Tuning a nanobody against an Agromyces oxidoreductase

The target was an F420-dependent oxidoreductase from Agromyces, a PPOX-class protein of the TIGR03667 family. The sequence used here may be just one domain of it. All the structures and binding effects below were predicted by computer, and none was measured in a laboratory.

Target sequence: MTDELRLSDRVRERLAREETIWLTTVNRHGTPVPTPVWFVWSDGELMLLSKPDTPKLANLARNPRTALHFNTDAEGDDVAVFTGSARIGEIGDAPEWTAYAVKYAAAIVRIGYTAERYIAEYSVPVRVEVERVRAW

Starting nanobody: QVQLQESGGGLVQAGGSLRLSCKASGIILSRATTTWYRQAPGKERELVALITSGGNTGTVDSVKGRFTISRDNVQNTVYLEMNNLKPEDTAVYYCNAFLLKPKEEYWGQGTQVTVSS

Co-folded model of the target and the binder:
């Protein structure tokens, strides 16, 4: 029997529309290190793009356990926290890239890139299979 | 010498259709990602649709369901089929071709699309 994540409508909306999520990885000294990332969500999996040779990639290669969370509202409500395992891949002809380029089309142009120049620099996909969601 | 030539633009009434072509020479589009961008006067250039070397496609929400990108590998041409056109689709449409290895990017000269009400 395959367990499936139960996501509320609010969490599904945030995964589809929110631009930034915090990715927490663990460094070589055991310290959790959060960093903000862009991402796309599909089928229980989150994909983000990283530049090569970054600390988050080194951390995930050493320890694939990770957590992600959205900002709360000002009162500390509207919480969404995700835990799971990451895998580092290679950018190929992956359908997630087209979803990413579409989701961030305006943001990529705003920072002075084309989608193509962005992927050439942020060329390392990380895919997180989400195992648990905590939201309220 | 790489050249991308857009064609198929023009004046059309709202609700109408156009098919843009991006014909390439000096580069094989089945090995590239081809992207249509558009730029209206006084606005930033925006991504409209893309097709990867493997044929995966994406379109932005504002044109989803109305625009379709495709590639003809024999003719070395990428198309943008635009249906149910609206005045807000008025812009110069540019074809972009990008190879990741080696990193090469090419732009066409653009073709004007004007949608009247």
């Amino acid at each position: 029997m395959t367990d499936e994540l139960r996501l509320s409508d609010r969490v599904r909306e945030r995964l589809a529309r929110e631009e930034t999520i915090w990715l927490t990885t663990v460094n070589r000294h055991g310290t959790p290190v959060p960093t903000p990332v862009w991402f796309v969500w599909s089928d229980g999996e989150l994909m983000l793009l990283s530049k090569p040779d970054t600390p988050k990639l080194a951390n995930l290669a050493r320890n694939p356990r990770t957590a992600l969370h959205f900002n709360t509202d000002a009162e500390g409500d509207d919480v969404a926290v995700f835990t799971g395992s990451a895998r580092i891949g290679e950018i190929g002809d992956a359908p997630e890239w087209t979803a990413y380029a579409v989701k961030y089309a305006a943001a990529i142009v705003r920072i002075g890139y084309t989608a193509e120049r962005y992927i050439a620099e942020y060329s390392v996909p990380v895919r997180v299979e989400v195992e648990r969601v905590r939201a309220w | 010498q790489v050249q991308l030539q857009e064609s198929g633009g023009g004046l059309v009434q709202a609700g109408g259709s156009l098919r843009l072509s991006c014909k390439a020479s000096g580069i094989i589009l089945s090995r590239a990602t081809t992207t249509w961008y558009r730029q209206a006067p006084g606005k930033e250039r925006e991504l409209v649709a893309l097709i990867t070397s493997g044929g995966n496609t994406g379109t932005v929400d504002s044109v989803k369901g109305r625009f379709t990108i495709s590639r003809d590998n024999v003719q070395n041409t990428v198309y943008l089929e635009m249906n149910n056109l609206k005045p807000e689709d008025t812009a110069v449409y540019y074809c972009n071709a990008f190879l990741l290895k080696p990193k090469e990017e090419y732009w066409g000269q653009g073709t004007q699309v004007t949608v009247s009400s």

Residues are numbered sequentially along each chain, not by an antibody scheme. The site on the target was largely helical, with one stretch presenting P95, W97, T98, A101 and V102 and another presenting A115, E116, R117, I119 and A120. Nearby loops supplied I91, D93 and T114.

The starting nanobody lay against the first stretch with CDR2, which also hydrogen-bonded to the target's D93. Its CDR3 covered the second stretch, where T35 of CDR1 and Y37 of the framework both hydrogen-bonded to the target's E116. Each variant was made from the best design so far, called the reference, and compared with it.

The first variant, L50F, was expected to be a much weaker binder. In the starting design, this CDR2 leucine packed against the target's T98 and A101. With phenylalanine there was no reliable model of the complex, so no new contacts could be read. A broad, rigid ring may simply have been too much for a position so close to the helix. The leucine stayed.

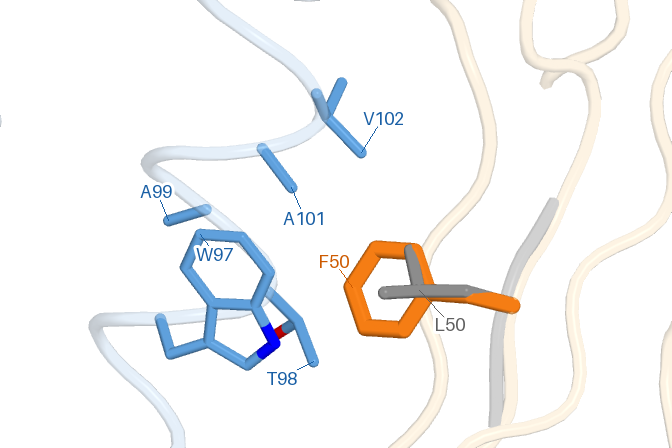
L50F, laid onto the earlier design's pose near the target's W97, T98 and A101, with the old side chain gray, the new one orange and target residues blue. These views use one predicted model apiece and draw its polar contacts as dashes; the text counts only contacts that most of the models share.

N56Q, also in CDR2, was expected to reduce affinity. The asparagine had hydrogen-bonded to both the backbone and side chain of the target's D93 while resting on P95. Glutamine carries the same amide one carbon farther out, which could have spoiled that fit, although the variant's pose was too uncertain to tell. It was dropped.

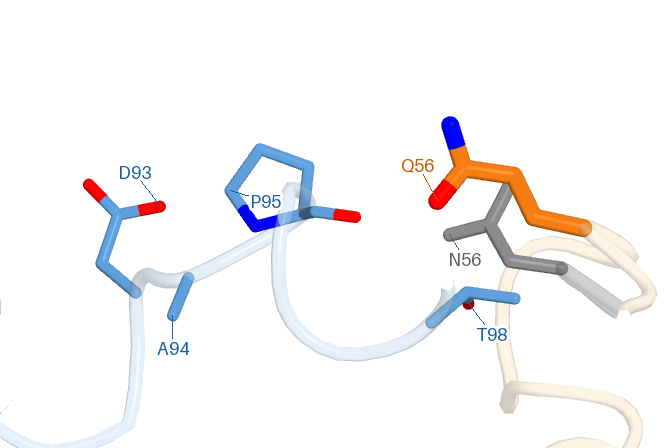
N56Q beside the target's D93, P95 and T98.

In CDR3, F98Y was expected to reduce affinity sharply. The phenylalanine had packed against the target's E116, and the tyrosine version could not be placed with confidence. Tyrosine differs only by a hydroxyl, so the likely inference was that the ring's tip had no room, or no partner, for a polar group. The reference kept F98.

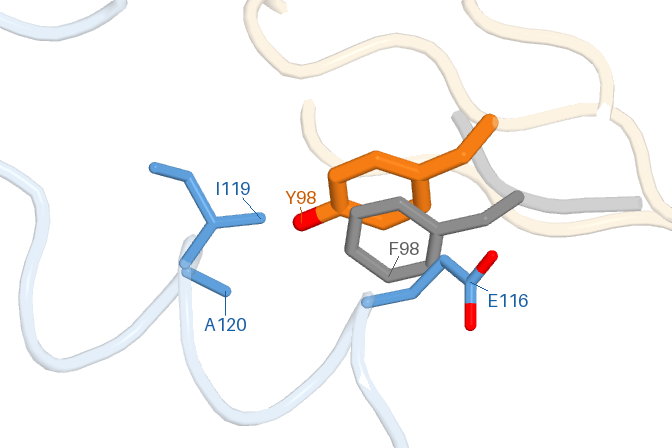
F98Y with the target's E116, I119 and A120.

The next variant combined T33H in CDR1 with F98H, and was expected to be a far weaker binder. T33 had only grazed the target's E116, while F98 packed on it. Histidine added bulk at the first position and put a smaller, more polar ring at the second. No dependable pose emerged, and the loss could not be assigned to either swap alone. Neither was kept.

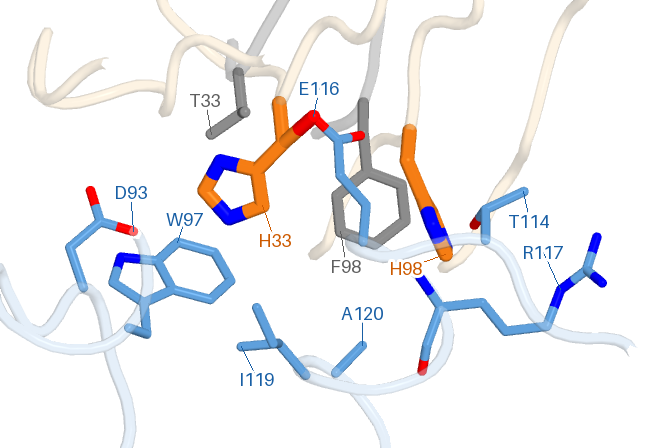
T33H and F98H among target residues including D93, W97, E116 and I119.

L100F was expected to enhance affinity. The CDR3 leucine had packed on the target's A120, whereas the phenylalanine packed on I119. An isoleucine offers more nonpolar surface than an alanine, and the larger ring probably made good use of it. This variant became the reference.

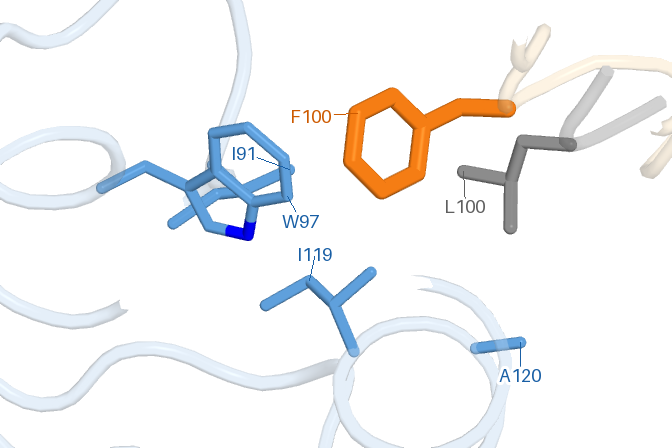
L100F near the target's I91, W97, I119 and A120.

With G58Q in CDR2, the nanobody was expected to be a much weaker binder. The glycine had been in faint contact with the target's T98 and V102, and glutamine left the model without a trustworthy pose. Glycine has no side chain and permits unusual backbone angles, so either crowding or lost flexibility could have been responsible. The swap was discarded.

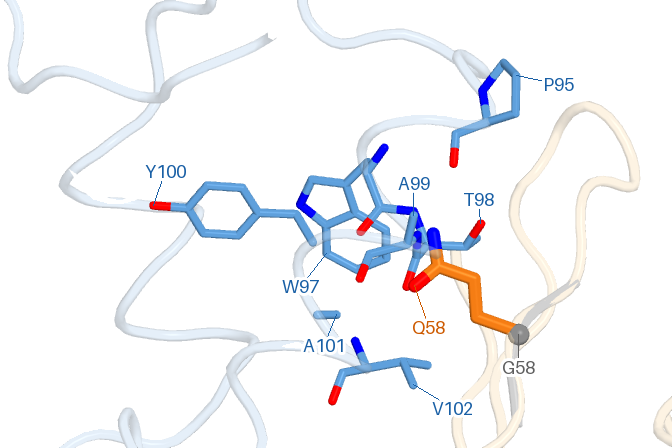
G58Q, laid onto the earlier design's pose beside the target's T98, A101 and V102.

One position back, T57V was expected to leave affinity about the same. Threonine and valine have nearly the same shape, and each only brushed the target's T98, suggesting that the hydroxyl contributed little. Elsewhere, the nanobody's L50 lost its packing on the target's A101. The reference remained the L100F design.

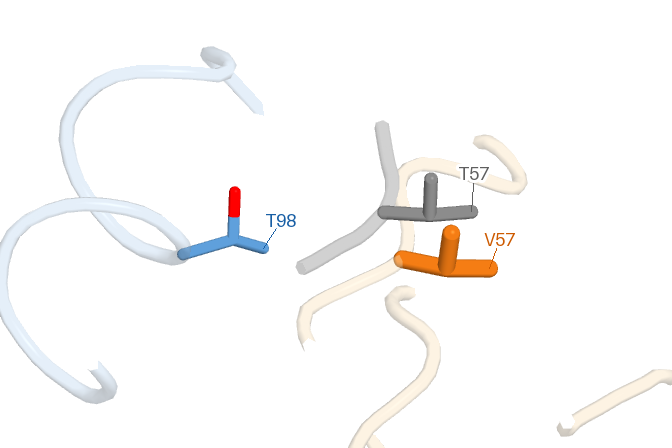
T57V next to the target's T98.

Pairing T35V with F98L gave a variant expected to be a far weaker binder. In the reference, T35 hydrogen-bonded to the target's E116, and F98 packed on E116 and A120. Valine cannot make that hydrogen bond, and leucine lacks the flat face of a ring. Either change might have mattered, but the complex was too poorly defined to separate them, and both were set aside.

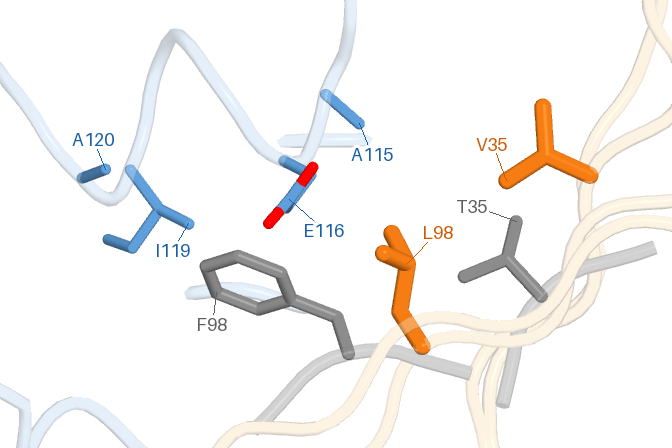
T35V and F98L around the target's A115, E116, I119 and A120.

G54N was expected to be neither a stronger nor a weaker binder. Where the CDR2 glycine had hardly met the target's D93, the asparagine packed against it and hydrogen-bonded to its backbone. Meanwhile, the nanobody's L50 lost contact with the target's A101. The changes may have offset each other, or a bond that competes with water may have been worth little. The glycine was retained.

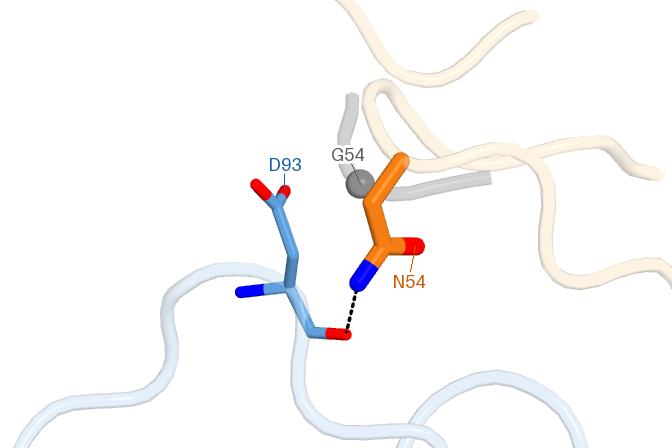
G54N alongside the target's D93.

Together, L50V and F98L were expected to reduce affinity greatly. The nanobody's L50 had been packing on the target's W97, T98 and A101, and its F98 on E116 and A120. Both replacements were smaller and could have left gaps against the two helical stretches, though no credible pose was available to check. F98L had now appeared in two unfavorable pairs, making it a suspect without isolating it. The reference was unchanged.

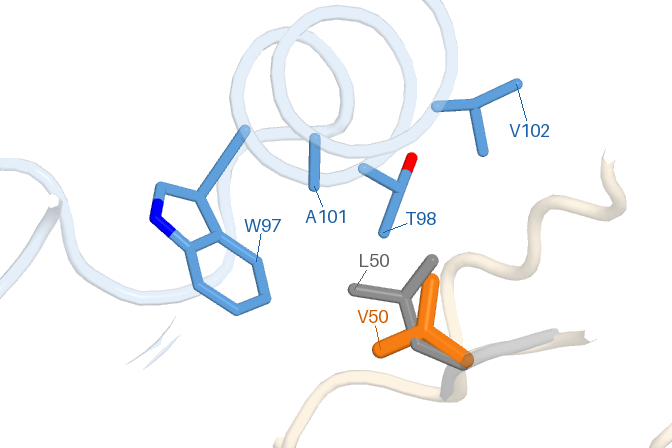
L50V, laid onto the earlier design's pose near the target's W97, T98 and A101.

The CDR3 swap E105D was expected to make a stronger binder. The glutamate had sat close to the target's E116, negative charge beside negative charge. Aspartate kept that pairing but also packed against E116, and the framework residue E44 gained a contact with the target's V109. Since the like charges remained close, the benefit more plausibly came from a better fit of the shorter side chain. D105 joined F100 in the reference.

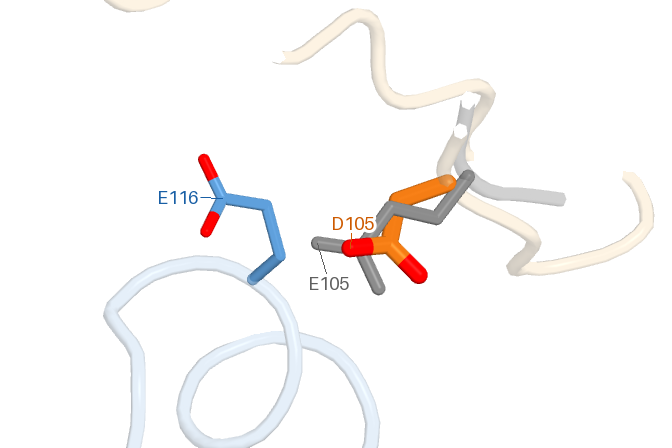
E105D beside the target's E116.

A variant carrying N96G and F98Y, both in CDR3, was expected to be a much weaker binder. N96 had packed on the target's E116, and F98 now lay across E116, I119 and A120. Glycine removed the first side chain entirely, and the predicted complex was unreliable. F98Y had been very unfavorable alone, so this said little about N96G itself. Neither swap went forward.

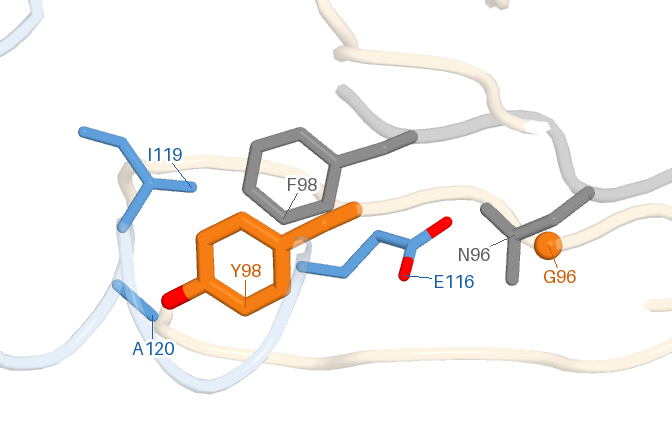
N96G and F98Y with the target's E116, I119 and A120.

S53T was expected to reduce affinity by a wide margin. This CDR2 serine made only marginal contact with the target's D93, and the threonine variant had no well-defined pose. Those contacts did not explain so large an effect from one added methyl group. The serine stayed in the reference.

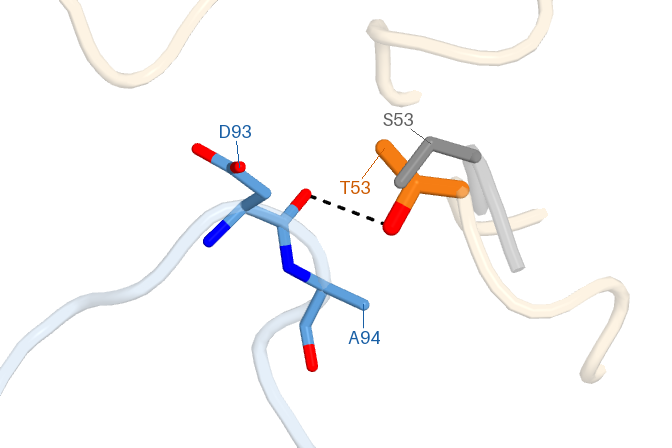
S53T near the target's D93 and A94.

L50I was expected to enhance affinity. In this reference the leucine packed on the target's T98 and A101, whereas isoleucine packed on W97 and T98. CDR2 also adjusted around the target's D93: the backbone of S53 gained a hydrogen bond to it, and N56 lost its bond to the D93 backbone. Isoleucine is the same size as leucine but branches closer to the main chain, which suggested that this position rewarded a particular shape over added bulk. The swap was carried forward.

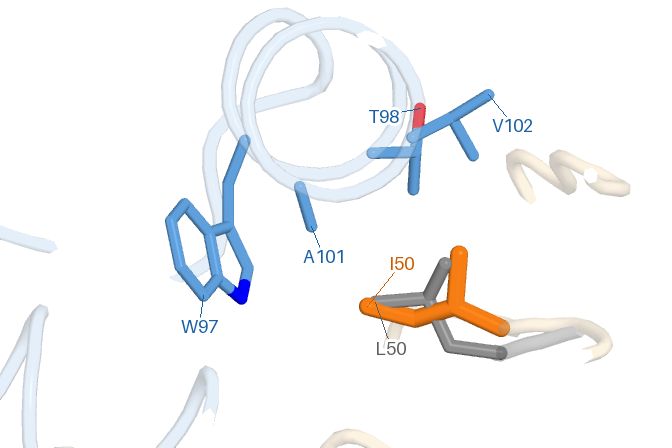
L50I against the target's W97, T98, A101 and V102.

On that background, S53T together with P102T in CDR3 was expected to give a stronger binder. S53 had been hydrogen-bonding to the target's D93 through both backbone and side chain, and T53 kept only the side-chain bond. Neither proline nor threonine at 102 touched the target consistently, so the contacts did not account for the gain. S53T had fared very differently before, and the difference could have come from I50 repositioning CDR2 or from a CDR3 freed of its proline. Both swaps entered the reference, with neither earning the credit alone.

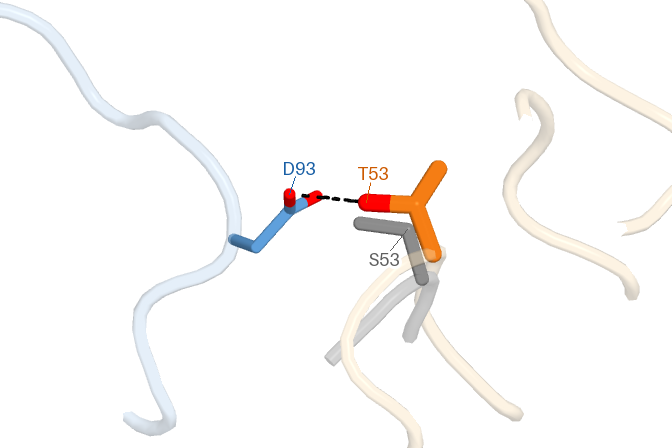
S53T beside the target's D93.

Combining G58S with F100Y was expected to reduce affinity substantially. The serine hydrogen-bonded to the target's T98 and packed on T98 and V102, which glycine had only skimmed, and the nanobody's V60 also reached V102. At position 100, phenylalanine had packed on the target's I91, W97 and I119, while tyrosine kept I91 and I119 but traded W97 for G92. Losing the tryptophan contact may have been costly, as may giving up G58, in line with G58Q. The pair could not be untangled, but the new contacts clearly did not add up to a better prediction, and the variant was rejected.

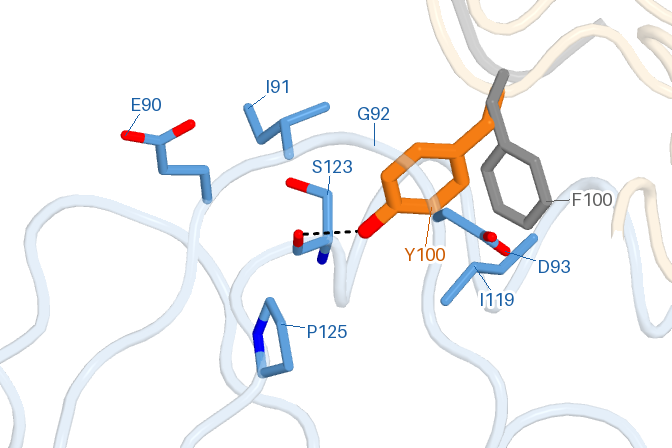
F100Y among target residues including I91, G92 and I119.

The best design overall carried L50I, S53T, L100F, P102T and E105D. It was expected to be a much stronger binder than the starting nanobody, and its interface was modelled with confidence.

Final nanobody: QVQLQESGGGLVQAGGSLRLSCKASGIILSRATTTWYRQAPGKERELVAIITTGGNTGTVDSVKGRFTISRDNVQNTVYLEMNNLKPEDTAVYYCNAFLFKTKEDYWGQGTQVTVSS

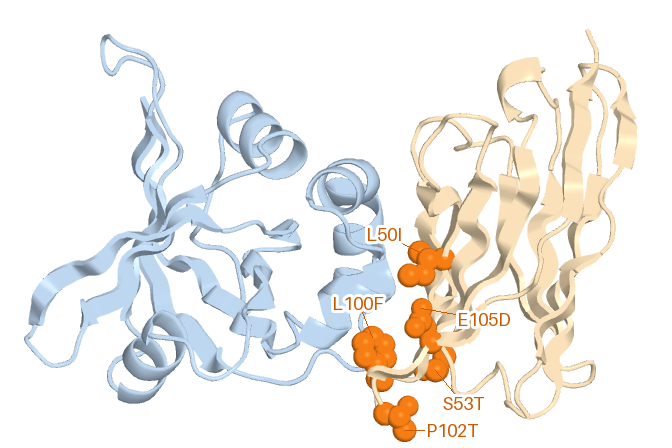
The final complex, with the target pale blue, the nanobody pale orange and the side chains that differ from the start shown as orange spheres.

For this target, the predictions favored a nonpolar core built from three nanobody positions. Isoleucine at 50 fitted against the target's W97 and T98, phenylalanine at 98 covered E116, I119 and A120, and phenylalanine at 100 reached I91, W97 and I119.

Around that core, they favored compact polar side chains. The nanobody's T35 and Y37 hydrogen-bonded to the target's E116, T53 to D93, and N56 to T98. At 105, aspartate was preferred to glutamate, and in the final model it formed a salt bridge with the target's R117 despite lying near E116. The T53 preference held only in the company of I50 and T102.

The clearest things to avoid were a phenylalanine at nanobody position 50, a hydroxyl on the ring at 98, and glutamine at 56 or 58. More broadly, every variant that replaced F98 or G58 was expected to be a much weaker binder, though most of those carried a second swap, so the predictions favored leaving both in place.